A histidine on a helix of nuclear transport factor 2 lay in the midst of the site, in a surface that mixed small hydrophobic patches with polar side chains and exposed backbone. A 63-residue minibinder met this target with two helices. Every structure and every effect on binding described here was computed by prediction, and none was measured.

Target sequence: MTDYQSIASTFVQHYYVTFDNSIARPGLASLYREESILVWENQQHKGAENIITALNRPEFKNVKTVITTADATPAPESGVLVAVTGRLCVDDNYDKPIVFASTFLLQLNPGQPGGYFIYSQTFRVIVDI

Starting binder sequence: SEEEERERLIVEAYEEVAQKLIEEHGLEAIGAFVISDLRVYFPDIKFELVLDSKGRARIVRIQ

The predicted pose of the binder on its target:
């Protein structure tokens, strides 16, 4: 029995702890493939290099994320759909958190049982809630 | 050298990442994540994640 919630929790913690470290953040390229797509707000970025460039924006040089929820469901082809809500603070401005929602569609790496890559991802700032 | 300083800086960043993850995940699972990410920077260097005598995460070069 596949524990989708455990997979999601482990993935989300790895992703955002690494994301919060601006020196380590480019290593997240290892989770993406050339077919991977990130939709950041309404802009599409395809492939690991373009995705890392999109994530490595100047306003996130000093960022801290706090994950509120991370939910998982099975997805086709043994995938895992992960839905995340949380907040991030830039430049130590903890009084002004930015609320966000993000999704990840994880797919199994061929030949590496139990390993996942990000097939697709969304990120959206949530306003007026 | 500049290359050695770059390696030290990146390895130290990943030691910080591992340290934040270690209480919720096993050392083996954290090692797999961190080593995979480090291959982005250093595809020809082999690293291992270990704990020092004080329980702090350390990344050591093994090749």
């Amino acid at each position: 029995m596949t524990d989708y919630q455990s997979i999601a929790s482990t993935f989300v913690q790895h992703y955002y702890v690494t994301f919060d470290n601006s020196i380590a953040r480019p290593g997240l390229a290892s989770l993406y493939r050339e077919e991977s797509i990130l939709v950041w707000e309404n802009q599409q970025h395809k492939g690991a290099e373009n995705i890392i460039t999109a994530l490595n924006r100047p306003e996130f040089k000093n960022v801290k994320t706090v994950i509120t929820t991370a939910d998982a469901t099975p997805a086709p082809e043994s995938g895992v759909l992960v839905a995340v809500t949380g907040r991030l603070c830039v430049d130590d401005n903890y009084d002004k958190p930015i609320v966000f929602a993000s999704t990840f569609l994880l797919q199994l790496n061929p030949g590496q049982p139990g390993g996942y890559f990000i097939y697709s991802q969304t990120f959206r700032v949530i306003v007026d809630i | 050298s500049e290359e050695e300083e770059r390696e030290r800086l990146i390895v130290e960043a990943y030691e910080e990442v591992a340290q934040k993850l270690i209480e919720e995940h096993g050392l083996e699972a954290i090692g797999a994540f961190v080593i995979s990410d480090l291959r982005v920077y250093f595809p020809d260097i082999k690293f291992e994640l270990v704990l020092d005598s004080k329980g702090r995460a350390r990344i050591v070069r093994i090749q």

The binder's first helix ran along the target from Thr10 to Ala24, while its second reached from target Thr10 and His14 across to the stretch between Ile23 and Ser30. Each mutant was made from the working design, meaning the best design up to that point.

## Mutant 1: K20E and H25N

Both edits fell in the binder's first helix, where Lys20 rested on target Val17, and His25 touched target Thr10 and hydrogen-bonded to Gln13. The mutant's predicted grip on the target was tighter than before, and it became the working design. Glu20 kept the Val17 contact and formed a salt bridge with target Lys64, while Asn25 held on to Gln13 but left Thr10. The charge reversal seemed the likelier cause, although neither edit was tested alone.

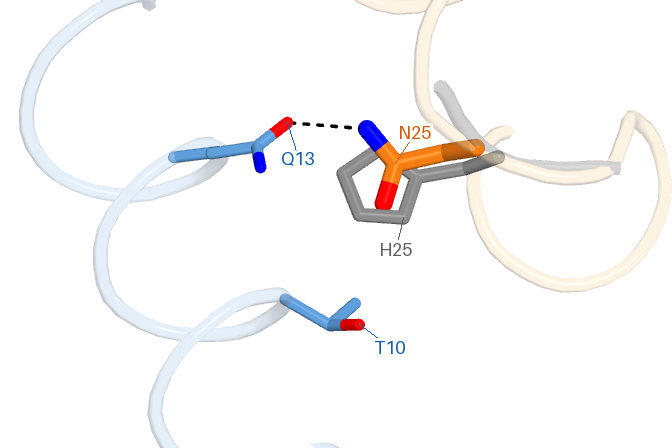
H25N beside target Thr10 and Gln13, with the old side chain in gray, the new one in orange and target residues in blue. These views use one predicted model apiece and draw its polar contacts as dashes; a bond that most other predictions lack is treated as absent in the text.

## Mutant 2: E24M

Binder Glu24, in the first helix, only grazed target Gln13. Binding-wise, the E24M mutant was predicted to be impaired, and it was dropped. Methionine lay against both Gln13 and Val17 of the target, so added contact did not bring a better result. Perhaps losing the negative charge cost more than the packing returned.

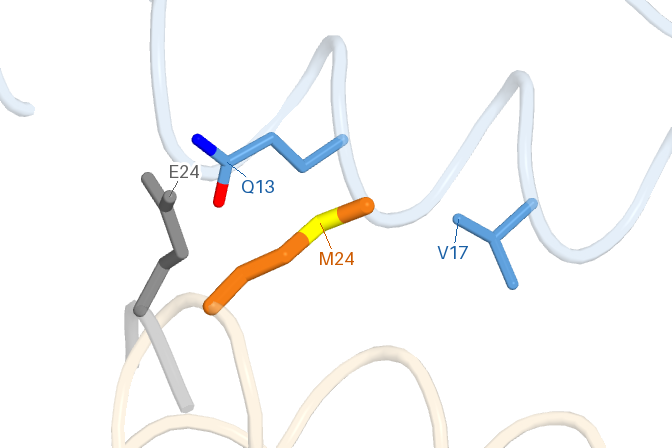
E24M with target Gln13 and Val17.

## Mutant 3: E24R and F33M

Arginine replaced binder Glu24 at the fringe of target Gln13, and methionine replaced Phe33, which reached from the second helix to target Thr10 and His14. With these edits the modelled interaction was undermined, and the working design stood. Arg24 leaned on Gln13 but brought a positive charge near target Lys64. Met33 kept the ring's partners, and binder Val17 picked up target Thr18. Either charge repulsion or the loss of the aromatic ring could have been responsible.

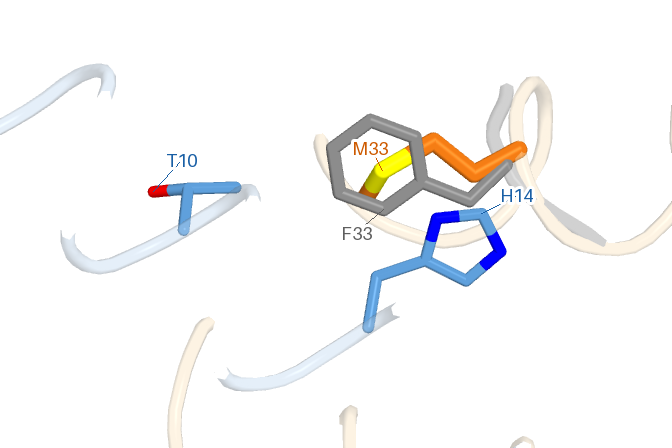
F33M with target Thr10 and His14.

## Mutant 4: S36Q

Ser36, on the binder's second helix, scarcely reached target Ser30. S36Q was computed to be favorable for binding and was carried forward. Glutamine both lay against Ser30 and hydrogen-bonded to it. Its extra length probably let a polar group span a gap that serine was too short to close.

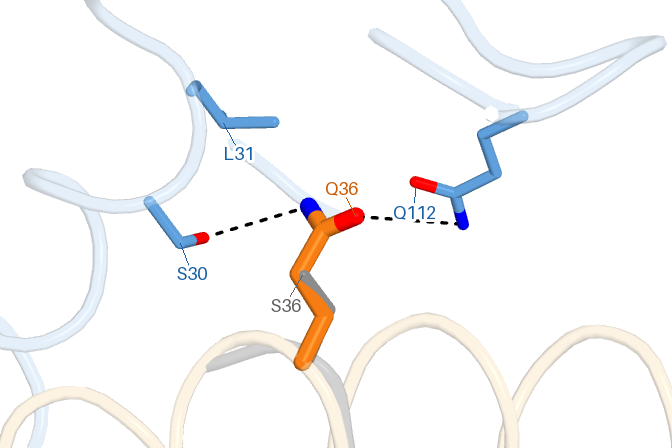
S36Q with target Ser30, Leu31 and Gln112.

## Mutant 5: L9E and E24R

Binder Leu9, early in the first helix, sat against target Ile23, while Glu24 brushed target Gln13. With glutamate and arginine in their respective places, the predicted grip was looser than before, and neither edit was kept. Glu9 still met Ile23, and Arg24 again lay on Gln13 close to target Lys64. Suspicion fell on the arginine, now common to two setbacks, though a charge beside isoleucine might also have carried a cost.

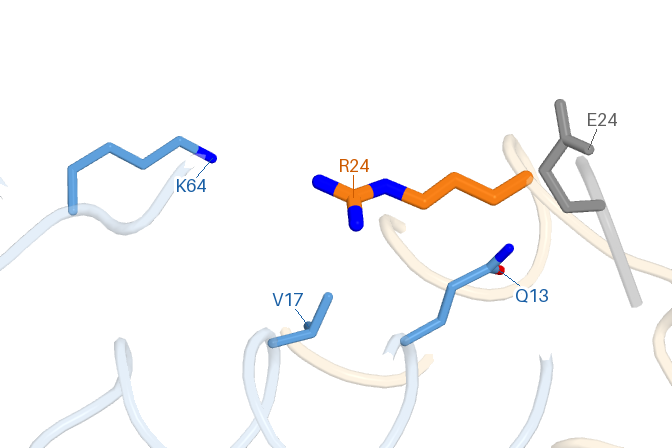
E24R with target Gln13, Val17 and Lys64.

## Mutant 6: E24R

Here the only edit was at binder Glu24, with its glancing contact to target Gln13. In terms of predicted binding, the E24R mutant was impaired, so glutamate stayed. Arginine once more settled against Gln13 with its charge near target Lys64, and this edit alone was enough to do harm. Repulsion was a reasonable inference, but since neutral methionine had also lost ground, removing the acid probably mattered in itself.

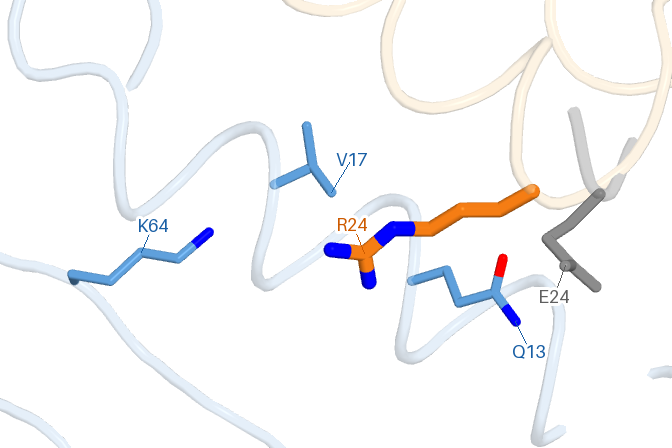
E24R near Gln13, Val17 and Lys64 of the target.

## Mutant 7: L9E

This mutant exchanged binder Leu9, the neighbor of target Ile23, for glutamate. L9E left the computed interaction essentially undisturbed, and the working design kept leucine. Glu9 maintained the Ile23 contact, presumably through its methylene groups, which would have left the carboxylate free to face solvent.

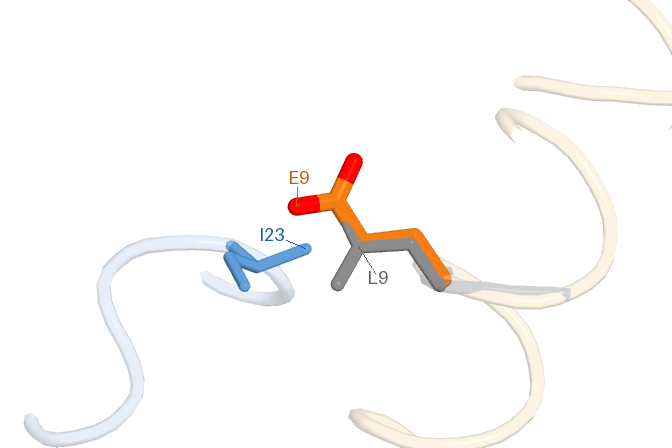
L9E with target Ile23.

## Mutant 8: Y41E

Tyr41, on the binder's second helix, lay over target Pro26 and Gly27 and hydrogen-bonded to the backbone of Ile23, Ala24 and Gly27. Y41E was predicted to be strongly unfavorable for binding and was discarded. Glutamate found no stable contact with the target. Binder Tyr14 gained a bond to the target's Gly27 backbone and binder Val17 reached target Thr18, but these did not compensate. A flexible acid apparently could not replace a ring that both covered this backbone and donated a hydrogen bond to it.

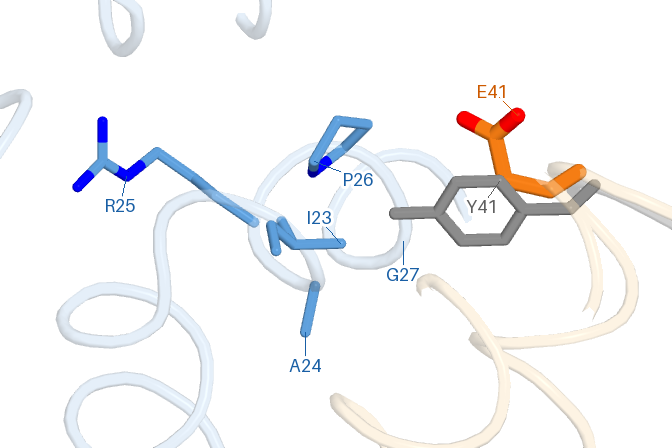
Y41E with the target stretch from Ile23 to Gly27.

## Mutant 9: D37N

Binder Asp37, in the second helix, hydrogen-bonded to target His14 and Ser30 and touched Gly27. Binding-wise, the D37N mutant was about unchanged in the prediction, and aspartate was retained. Asparagine kept Ser30 and Gly27 but lost the His14 bond. Nearby, binder Phe33 traded target Thr10 for Thr18 and Leu31, and binder Gln36 bonded to the backbone of target Ser30. Either the charge and the His14 bond were dispensable, or these adjustments made up for them.

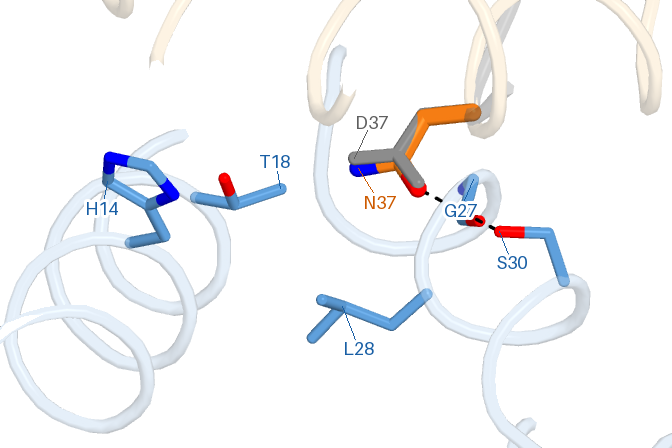
D37N with target His14, Thr18, Gly27, Leu28 and Ser30.

## Mutant 10: E24D

This edit shortened binder Glu24, still only skimming target Gln13, by a methylene. The E24D mutant's modelled grip was no tighter or looser than before, and it was not adopted. Aspartate made similarly faint contact with Gln13. Set beside methionine and arginine, it suggested that negative charge counted for more than reach here, plausibly because target Lys64 was nearby.

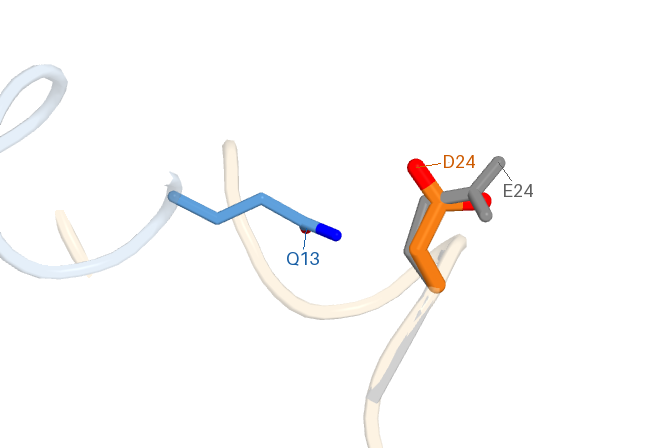
E24D with target Gln13.

## Mutant 11: V17I

The binder's Val17, in the first helix, nestled against the target's own Val17 and Asn21. Owing to V17I, the predicted interaction was reinforced, and isoleucine entered the working design. It kept both partners and added target Thr18. Elsewhere, binder Asn25 came against target Thr10, while binder Ala13 lost its backbone hydrogen bond with target Asn21. The extra carbon probably filled spare room while preserving valine's branched shape.

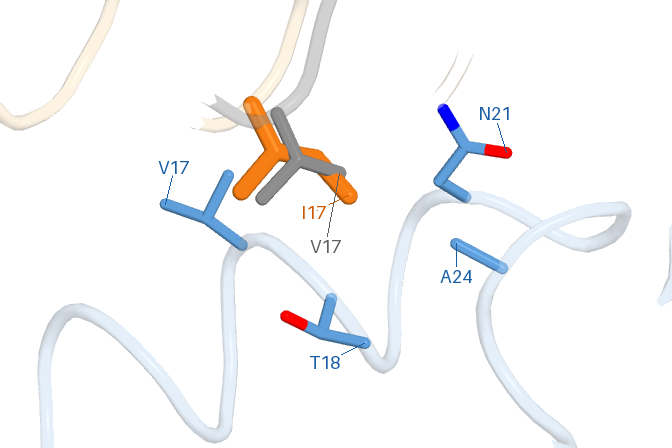
V17I with target Val17, Thr18, Asn21 and Ala24.

## Mutant 12: Y41H

Histidine took the place of binder Tyr41, which covered target Pro26 and Gly27 and bonded to the surrounding backbone. Y41H was computed to be roughly neutral for binding, and tyrosine remained. The smaller ring rested on target Ala24 and Pro26 and kept the backbone bond to Gly27, though not those to Ile23 and Ala24. The contrast with glutamate implied that a ring capable of hydrogen bonding was sufficient.

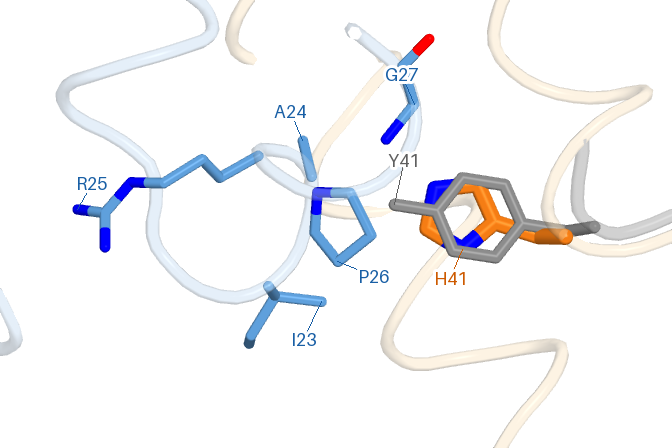
Y41H with target Ile23, Ala24, Arg25, Pro26 and Gly27.

## Mutant 13: L21A

Leu21, on the binder's first helix, fitted among target Gln13, His14 and Val17. The L21A mutant's predicted grip was far looser than before, and leucine stayed. Alanine retained only a trace of contact with Gln13, and a new contact between binder Phe33 and target Leu31 did not rescue it. Trimming the leucine most likely left a hollow in the middle of the interface.

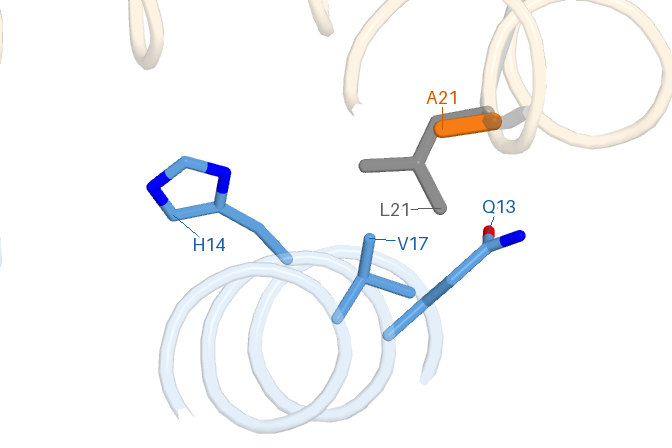
L21A with target Gln13, His14 and Val17.

## Mutant 14: D37S and V40E

In the binder's second helix, Asp37 bonded to target His14 and Ser30, and Val40 covered target Gly27, Ala29 and Ser30. With both replaced, the modelled interaction was severely undermined, and the pair was rejected. Ser37 touched Gly27 but made neither bond, while Glu40 kept valine's partners. Binder Asn25 and Phe33 also came away from target Thr10. The lost bonds, a charge pressed against small uncharged residues, or both could have explained the drop.

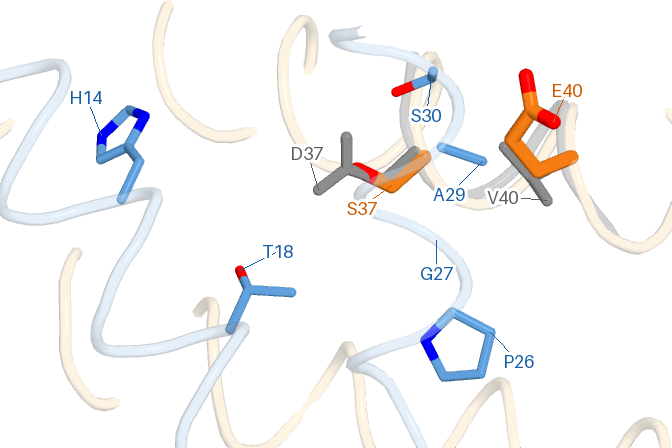
D37S and V40E with target His14, Thr18, Pro26, Gly27, Ala29 and Ser30.

## Mutant 15: L21I and E24F

Binder Leu21 contacted target Gln13, His14 and Val17, and Glu24 by now hydrogen-bonded to Gln13. Together, L21I and E24F were predicted to be highly unfavorable for binding, and the working design stood. Ile21 no longer reached His14, and Phe24 lay on Gln13 without bonding to it, although binder Glu20 regained a lapsed salt bridge to target Lys64. Isoleucine's earlier branching may have fitted poorly, but an acid was also lost at binder position 24, so the blame could not be divided.

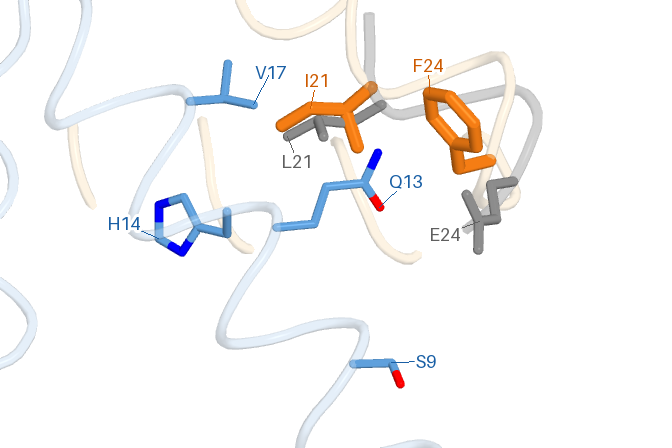
L21I and E24F with target Ser9, Gln13, His14 and Val17.

## Mutant 16: L21M and F33N

Binder Leu21 and Phe33 converged on target His14, with the leucine also meeting Gln13 and Val17 and the ring meeting Thr10. Predicted binding was greatly impaired in this mutant, and neither edit survived. Met21 lost target Val17, and Asn33 kept only His14. The hydrophobic cover around the histidine had probably thinned, though the share of each edit remained unknown.

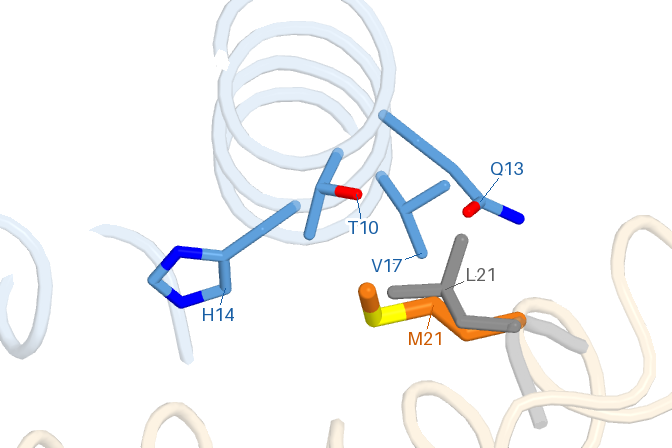
L21M with target Thr10, Gln13, His14 and Val17.

## Mutant 17: E20I and D37A

These edits removed two binder acids: Glu20, which lay on target Val17, and Asp37, which bonded to target His14 and Ser30. As a result, the computed interaction was badly undermined, and both acids were retained. Ile20 still touched Val17, but Ala37 kept only target Gly27. Binder Gln36 lost its bond to Ser30, and binder Asn25 and Phe33 left target Thr10, the ring moving to Thr18 and Leu31. The resemblance to the Ser37 mutant pointed toward the lost hydrogen bonds, although neither case isolated that position.

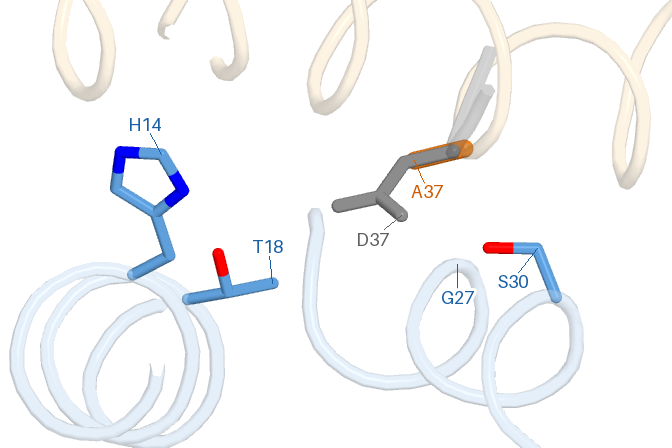
D37A with target His14, Thr18, Gly27 and Ser30.

## Mutant 18: L9V

Binder Leu9, against target Ile23, gave way to the smaller valine. L9V was predicted to be about neutral for binding and was not taken up. Valine still reached Ile23, as glutamate had, suggesting that this peripheral contact made few demands on the side chain.

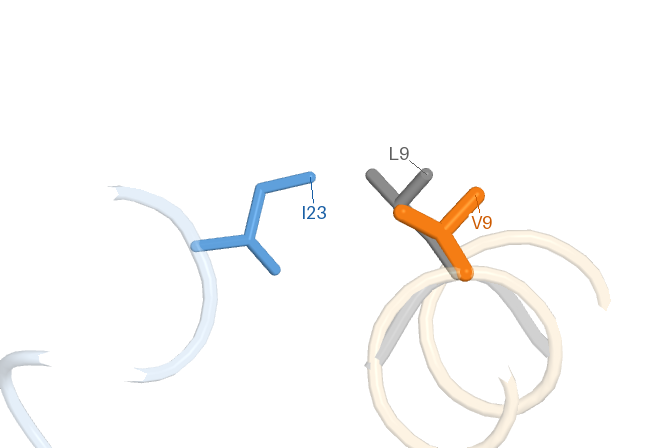
L9V with target Ile23.

## The resulting design

The best design overall was mutant 11, carrying V17I, K20E, H25N and S36Q. Its predicted binding was far better than that of the starting design, and its interface was modelled with confidence.

Final binder sequence: SEEEERERLIVEAYEEIAQELIEENGLEAIGAFVIQDLRVYFPDIKFELVLDSKGRARIVRIQ

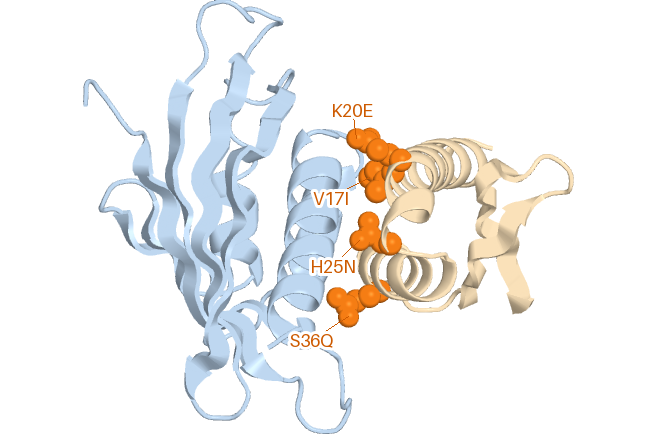
The whole final complex, with the target in pale blue, the binder in pale orange and side chains that differ from the start as orange spheres.

## What this target wanted

The predictions favored a hydrophobic center on the binder, with Leu21 against target Gln13, His14 and Val17, and Ile17 extending to target Thr18. Binder Phe33 adjoined this patch, though it was only ever changed alongside another residue. At binder position 41 they favored a hydrogen-bonding ring, tyrosine or histidine, over the target backbone around Pro26 and Gly27.

Around that center they favored polar side chains able to reach target Ser30: glutamine at binder position 36, and aspartate or asparagine at 37. Near target Lys64, an acid of either length suited binder position 24. Binder Glu20 and Asn25 helped as a pair, although the Glu20 salt bridge was absent from the final model. Binder position 9 accepted leucine, valine or glutamate.

The predictions argued against cutting binder Leu21 back to alanine, replacing the ring at 41 with glutamate, or putting arginine or methionine at 24, even where that added contact. On the weaker evidence of paired edits, they also discouraged reshaping Leu21, giving up Phe33, or shrinking position 37 until its hydrogen bonds were lost.